A tryptophan sits in a loop at the edge of this binding site, beside a methionine and next to strands that mix greasy and charged side chains. It belongs to the target, a DUF7668 domain-containing protein from an unclassified Pseudoxanthomonas. The binder is a 123-residue nanobody, numbered sequentially along its chain rather than by an antibody scheme. All structures and changes in binding described here are computed, and none has been confirmed by measurement.

Target sequence: MTQPDDIVPVQRNEDREQVVPSAWRPTIAAIVAAFRDGDFALERGIADVSLRASIDGAWLSDNVAAYGGTLDTLPPETWWTSVYVWMGEWWEVLVDLFTVEEGRSDLVLFLRVRERASKYEFEVTSLHVP

Starting nanobody: QVQLQESGGGLVQAGSSLRLACAATGSVSNINQVGWYRQAPGKQRGMVAIIESDGKVDYADSVKGRFTISRDNAKNTVYLQMNSLKPEDTATYYCHALGIRSIDGILRILLYWGQGTQVTVSS

Predicted complex (target, then binder):
Amino acid sequence: MTQPDDIVPVQRNEDREQVVPSAWRPTIAAIVAAFRDGDFALERGIADVSLRASIDGAWLSDNVAAYGGTLDTLPPETWWTSVYVWMGEWWEVLVDLFTVEEGRSDLVLFLRVRERASKYEFEVTSLHVP
Amino acid sequence: QVQLQESGGGLVQAGSSLRLACAATGSVSNINQVGWYRQAPGKQRGMVAIIESDGKVDYADSVKGRFTISRDNAKNTVYLQMNSLKPEDTATYYCHALGIRSIDGILRILLYWGQGTQVTVSS
């Protein structure tokens, strides 16, 4: 198991899932913090993050409400179980979410990450129980 | 265990149409997306089209407007309708599925590939 301070590199492995790269973790944590604060539309903005065009903040908020919990900030433990995989033109990223009531929840944040001009762009695609 | 079985490949002339099918059997309830990838000799395997469990679709720019991905949930089958075929569409086409499950509280991505079906478009 990789410890929280270890550097986990970005890799393009289409054959198996891997632990989420260290470089992406601050941005993902910021997304979840925004959602915890009620900003599911990401209106306050996070650099290089957007919602998928076919979804909106109300839909994401409704998914959390239907689950029946209160989102918490991401603890370091999420990185032990969250995964990503190379899909040929983007990475699919699955992040285990936590609620205040449960700790580890069944909710998963779904992201697509793309590399553009030496930067990573993050697209929120869903938040639901897979 | 999921098995993907492709059909519908062949040799056709430019401008023709083909329809590929990918039938999934086995533990199909965990599948979150199914798609088509293609690989021509000397090139990287690339995404062609993907359909997600909620019906959202994505296409490679090179096939937009010509190819359509669709799904028949009753048959657990995903189709790729390929119209206005060009010689540059010549490739082996692979069905791919991404599944997700939690095993002992740990997320697992399950990746499945078909054996591939050859599409050859002559000029």

At the outset, the binder's framework and CDR2 lie against that tryptophan, Trp90, while acidic CDR2 residues pair with target Arg52 and Arg112. CDR3 stretches across target Val83, Val85 and Leu94. Each mutant is built on the running best and compared with it.

## Mutant 1: L107I

With L107I installed, the nanobody is predicted to prove a superior binder. This CDR3 side chain stays against target Leu94 and Val108 but trades Asp96 for Pro130, a more natural neighbour for a hydrocarbon. Elsewhere, binder Gln33 gains a hydrogen bond to target Glu92, and the backbone of binder Ile109 gains one to target Glu17. Moving the side chain's branch point may seat the loop better. This mutant becomes the running best.

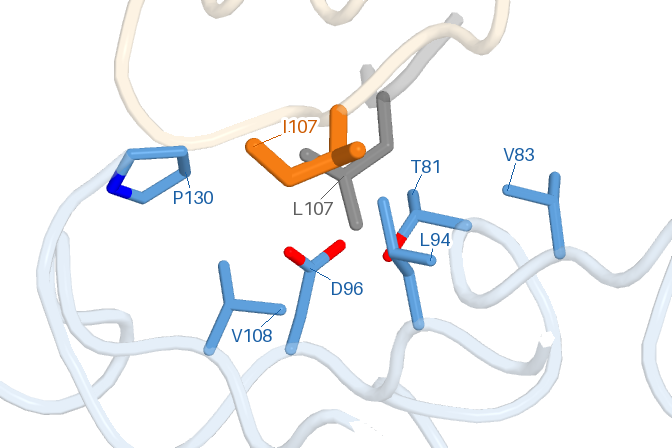
L107I near target Leu94, Asp96, Val108 and Pro130, with the old side chain gray, the new one orange and target residues blue. Here and below, any dashes link polar atoms that lie close in one sampled model; the text counts only contacts that most of the models share.

## Mutant 2: L111T

Carrying L111T, the binder is expected to be far weaker than the running best. Leu111, late in CDR3, rests against target Asp15, Arg16 and Val85. Threonine gives up that packing for a hydrogen bond to the Asp15 backbone, apparently a poor exchange for buried nonpolar surface. Leucine stays.

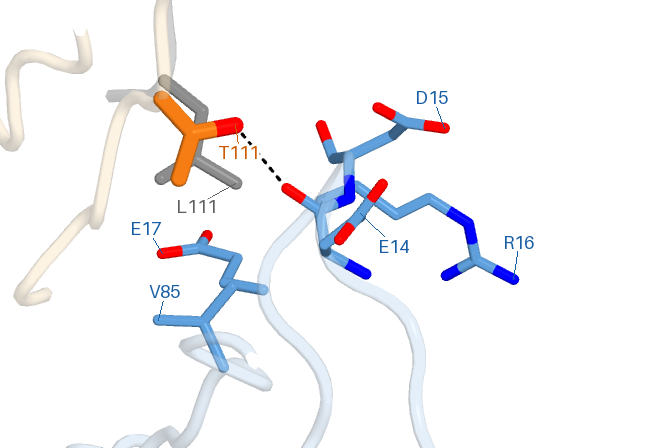
L111T with target Asp15, Arg16 and Val85.

## Mutant 3: Q33T, I106L, R108Y, L111P

With Q33T, I106L, R108Y and L111P, the computed affinity stays about where it was. The binder loses its Gln33 hydrogen bond to target Glu92 and its Arg108 salt bridge to target Glu17. In return, Leu106 reaches target Arg104, and framework Trp113 bonds to the backbone of target Glu14. Pro111, unlike threonine, keeps nonpolar contact with target Asp15 and Arg16. Gains and losses may cancel, and nothing is carried forward.

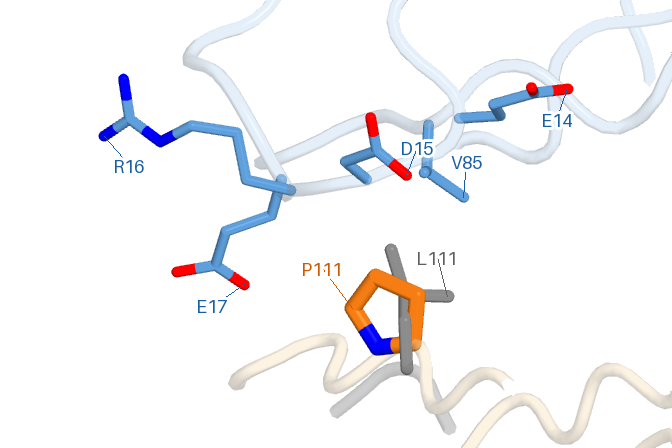
L111P with target Asp15, Arg16 and Val85.

## Mutant 4: I50A, L111A

For I50A with L111A, the prediction is severely impaired binding. No reliable bound arrangement emerges, so there are no new contacts to read. Ile50 in CDR2 normally leans on target Trp90, and Leu111 covers a separate patch. Trimming both plausibly removes two supports, though their shares cannot be separated. Both mutations are dropped.

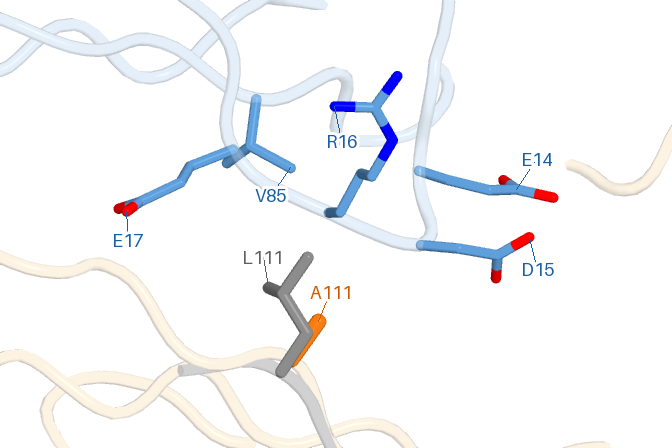
L111A with target Asp15, Arg16 and Val85.

## Mutant 5: I50P, I106F

With I50P and I106F installed, the nanobody is predicted to be a much inferior binder. Pro50 still meets target Trp90, and Phe106 still meets target Thr81, so their own contacts explain little. Binder Ile107 does lose target Pro130, and binder Trp113 loses target Glu14. Proline, which lacks a backbone NH, might distort the start of CDR2, but phenylalanine could also contribute. Neither is kept.

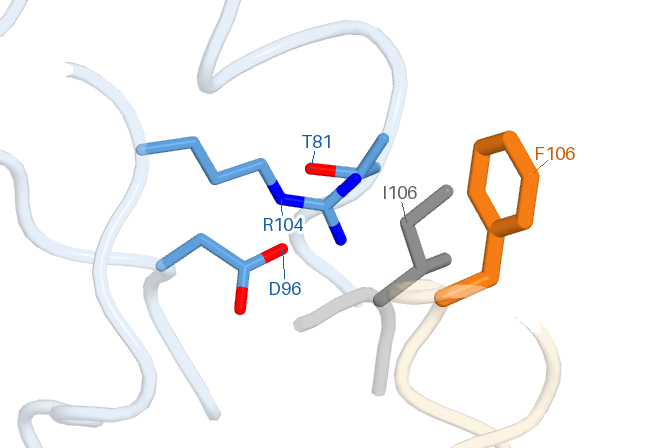
I106F with target Thr81, Asp96 and Arg104.

## Mutant 6: Q33T, E52V, L98A, I109P

Carrying Q33T, E52V, L98A and I109P, the binder is modelled as far weaker than the running best. Val52 cannot replace glutamate's salt bridges to target Arg52 and Arg112, and the binder's Thr33 and Ala98 no longer reach target Glu92. Pro109 loses the backbone hydrogen bond to target Glu17, along with contact to Val83, Tyr84 and Leu94. The whole nanobody shifts on the target. With so much disturbed, no single mutation can be blamed, and all are discarded.

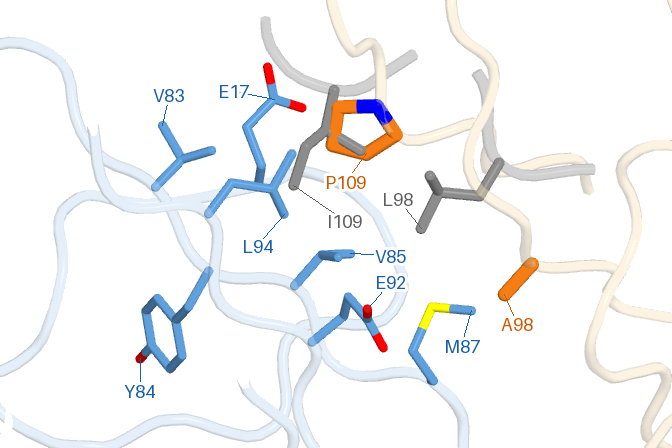
I109P and L98A with target Glu17, Val85, Met87, Glu92 and Leu94.

## Mutant 7: K56Y, L98M, I100V, S102R

With K56Y, L98M, I100V and S102R, the predicted affinity rises. In CDR3, Ser102 had no lasting partner, whereas Arg102 forms a salt bridge with target Asp96 and a hydrogen bond to the backbone of target Asp106. In CDR2, Tyr56 replaces a positive charge beside target Arg52 with a neutral ring. Met98 keeps target Met87 and Glu92, while the smaller Val100 holds Leu94 and Pro130 but lets go of Phe110. Better charge matching is a plausible reason, although no mutation is isolated here. All four enter the running best.

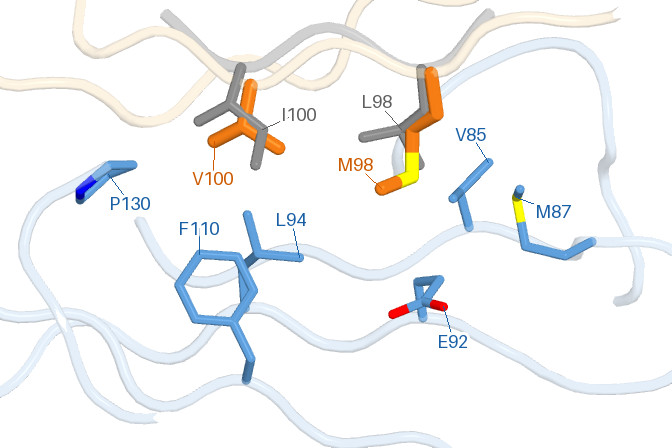
I100V and L98M with target Met87, Glu92, Leu94, Phe110 and Pro130.

## Mutant 8: E52K, I106K

The model's forecast for E52K with I106K is impaired binding. Binder Glu52 pairs with target Arg52 and Arg112, despite lying near the like-charged Glu92. Lysine breaks those bridges and puts a positive charge beside target Arg52. Lys106 merely rests against target Thr81, though binder Arg102 also loses its hydrogen bond. The charge reversal is the likelier cause, and the pair is set aside.

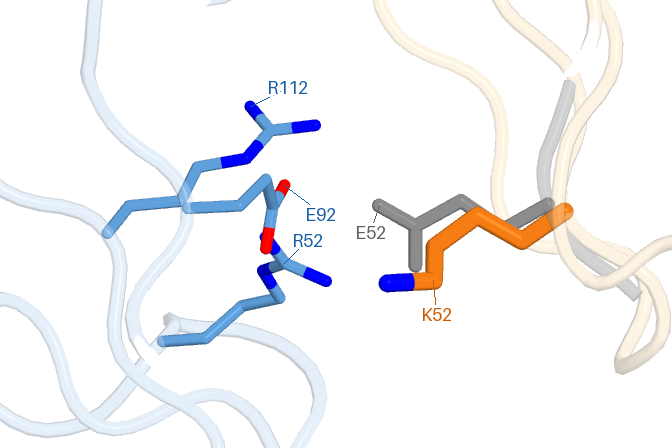
E52K with target Arg52, Glu92 and Arg112.

## Mutant 9: Q33K, D58T

With Q33K and D58T installed, the nanobody is expected to prove a superior binder. Gln33 in CDR1 now only grazes the target, but lysine reaches target Glu92 and makes a salt bridge. In CDR2, Thr58 surrenders aspartate's bridges to target Arg112 and Arg114, yet hydrogen-bonds to Arg112 and sits against Trp90. Threonine's hydroxyl and methyl seem suited to this border between charged and aromatic surface. Framework Arg45 also gains a bridge to target Asp15. The pair shares the credit and joins the running best.

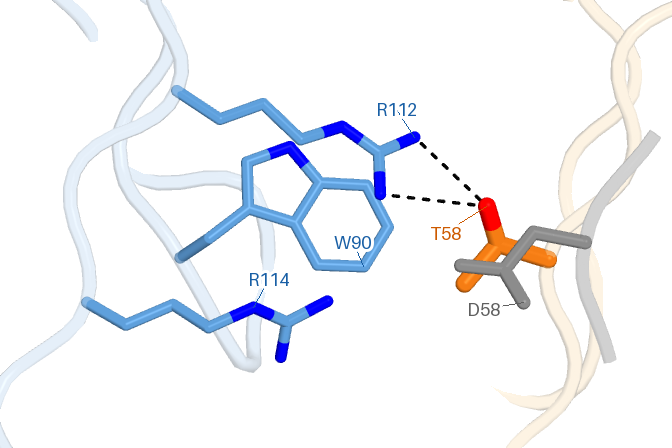
D58T with target Trp90, Arg112 and Arg114.

## Mutant 10: Y56H

Carrying Y56H, the binder is predicted to be no different from the running best. Histidine lies against target Arg52 as tyrosine does, suggesting that the particular ring matters little. Tyrosine is retained.

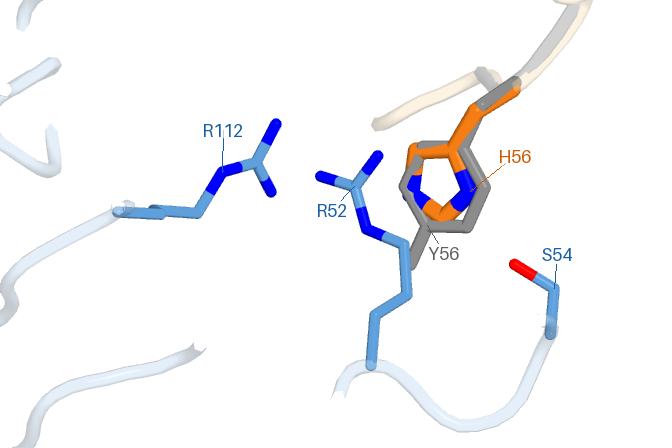
Y56H with target Arg52, Ser54 and Arg112.

## Mutant 11: N32I, Y56R

With N32I and Y56R, the computed affinity falls. Binder position 32, in CDR1, only brushes target Phe110 with either side chain. Arg56 gains a hydrogen bond to target Ser54 but brings its charge close to target Arg52, and binder Lys33 now lies near target Arg112. Repulsion probably outweighs the new bond, though an effect of Ile32 cannot be excluded. Neither mutation is kept.

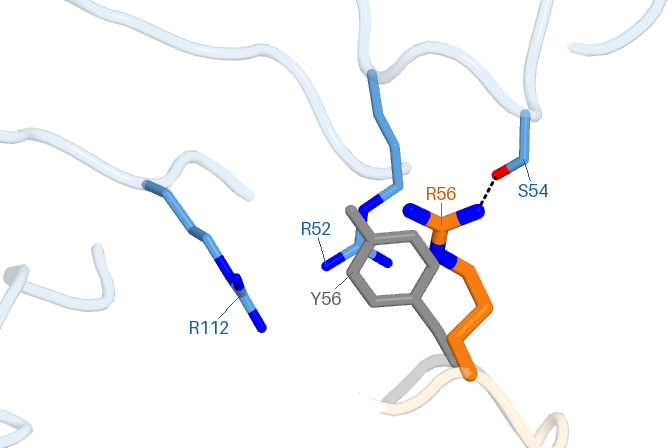
Y56R with target Arg52, Ser54 and Arg112.

## Mutant 12: Y56S, G105Q, I107M, I109Y

For Y56S, G105Q, I107M and I109Y together, the model predicts greatly impaired binding. Ser56 no longer reaches target Arg52, and Gln105 adds little. Met107 picks up target Pro130, while Tyr109 keeps isoleucine's partners and adds hydrogen bonds to the backbone of target Val93 and Leu94. These gains do not explain the result. Binder Val100 loses target Leu94 and binder Thr58 loses its bond to target Arg112, hinting that the extra bulk displaces other parts of the interface. The running best stands.

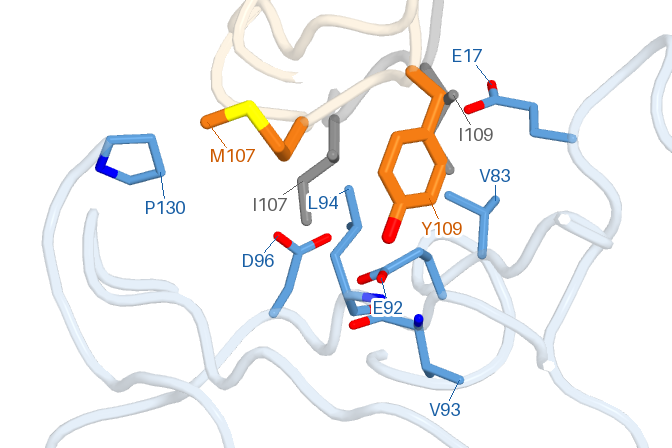
I109Y and I107M with target Glu17, Val93, Leu94 and Pro130.

## Mutant 13: E52A, T58W, R102Y, L111N

With E52A, T58W, R102Y and L111N installed, the nanobody is expected to be a far inferior binder. Ala52 abandons the target arginines, and Trp58 touches target Trp90 and Arg114 but cannot keep threonine's bond to Arg112. Tyr102 replaces the salt bridge to target Asp96 with a hydrogen bond. Asn111 scarcely meets the patch that leucine covers, echoing the trouble with a polar residue in mutant 2. Several losses probably add up, and none of these mutations is retained.

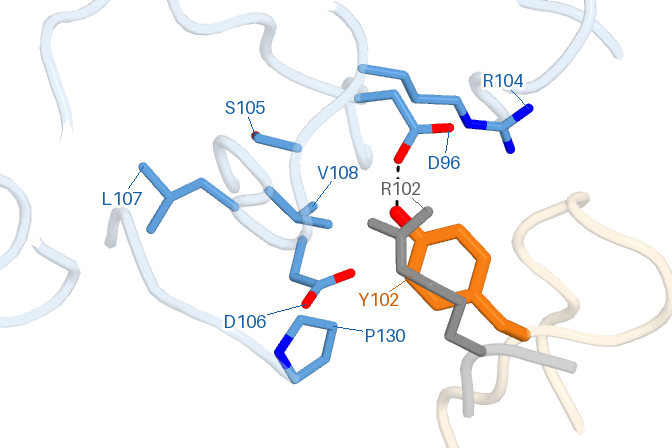
R102Y with target Asp96, Asp106 and Val108.

## Mutant 14: Y56E

Carrying Y56E, the binder is modelled as about equal to the running best. An acid beside target Arg52 looks attractive, but Glu56 only lies against it and forms no salt bridge. Opposite charges evidently need the right geometry as well as proximity. Tyrosine stays.

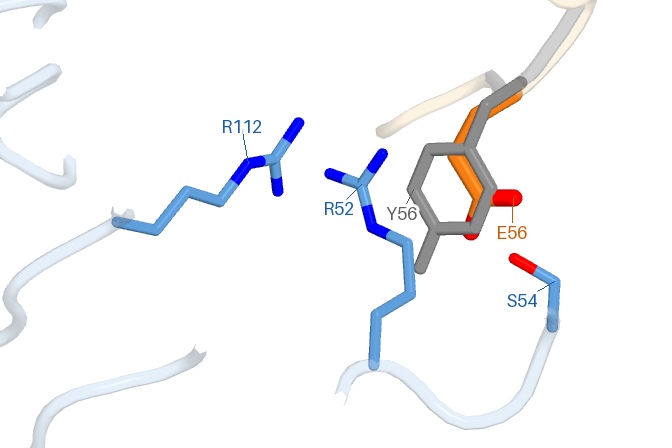
Y56E with target Arg52, Ser54 and Arg112.

## Mutant 15: R102L

With R102L, the predicted affinity stays about the same. Leucine gives up the bridge to target Asp96 and the backbone hydrogen bond, resting instead against target Asp106 and Pro130. Binder Arg108 also loses its bridge to target Glu17. Nonpolar contact seems able to compensate, which cautions against crediting arginine alone for mutant 7. Arg102 remains.

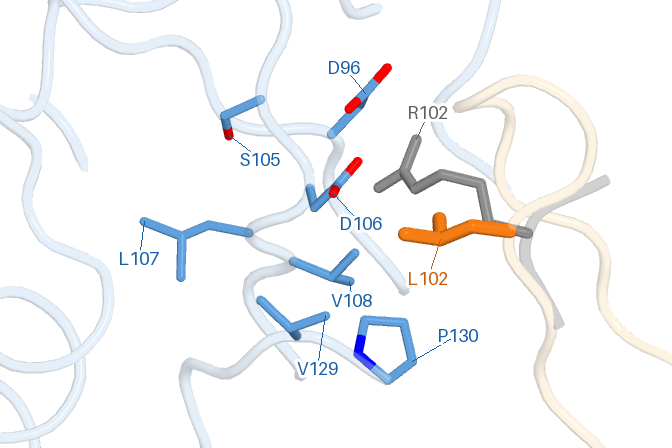
R102L with target Asp96, Asp106 and Pro130.

## What this target wants

The best design overall is mutant 9, predicted to bind far better than the starting nanobody. It carries Q33K, K56Y, D58T, L98M, I100V, S102R and L107I.

Final sequence: QVQLQESGGGLVQAGSSLRLACAATGSVSNINKVGWYRQAPGKQRGMVAIIESDGYVTYADSVKGRFTISRDNAKNTVYLQMNSLKPEDTATYYCHAMGVRRIDGIIRILLYWGQGTQVTVSS

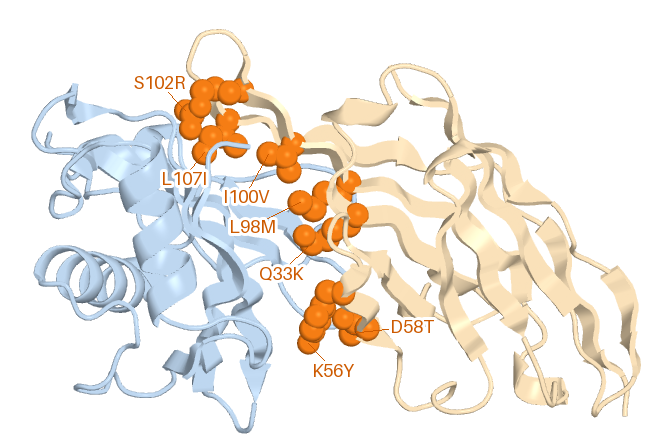
The final complex, with the target pale blue, the binder pale orange and side chains that differ from the start as orange spheres.

The predictions favor nonpolar CDR3 side chains across the target's strands: isoleucine at binder position 107 against Leu94 and Val108, and isoleucine at 109, with its backbone bonded to Glu17. The clearest single requirement is nonpolar contact from binder position 111 to target Asp15 and Arg16, supplied by leucine. Target Met87 and Trp90 are covered by the binder's Tyr37, Met47, Ile50 and Met98.

Around this core, the favored design places Lys33 opposite target Glu92, Glu52 opposite target Arg52 and Arg112, and Thr58 between target Trp90 and Arg112, though these preferences rest on combined mutations. Binder position 56 accepts tyrosine, histidine or glutamate, and 102 accepts arginine or leucine.

The predictions argue against small or polar residues at binder position 111. With less certainty, they also disfavor positive charge at 52 or 56, alanine or proline at 50, and proline or tyrosine at 109.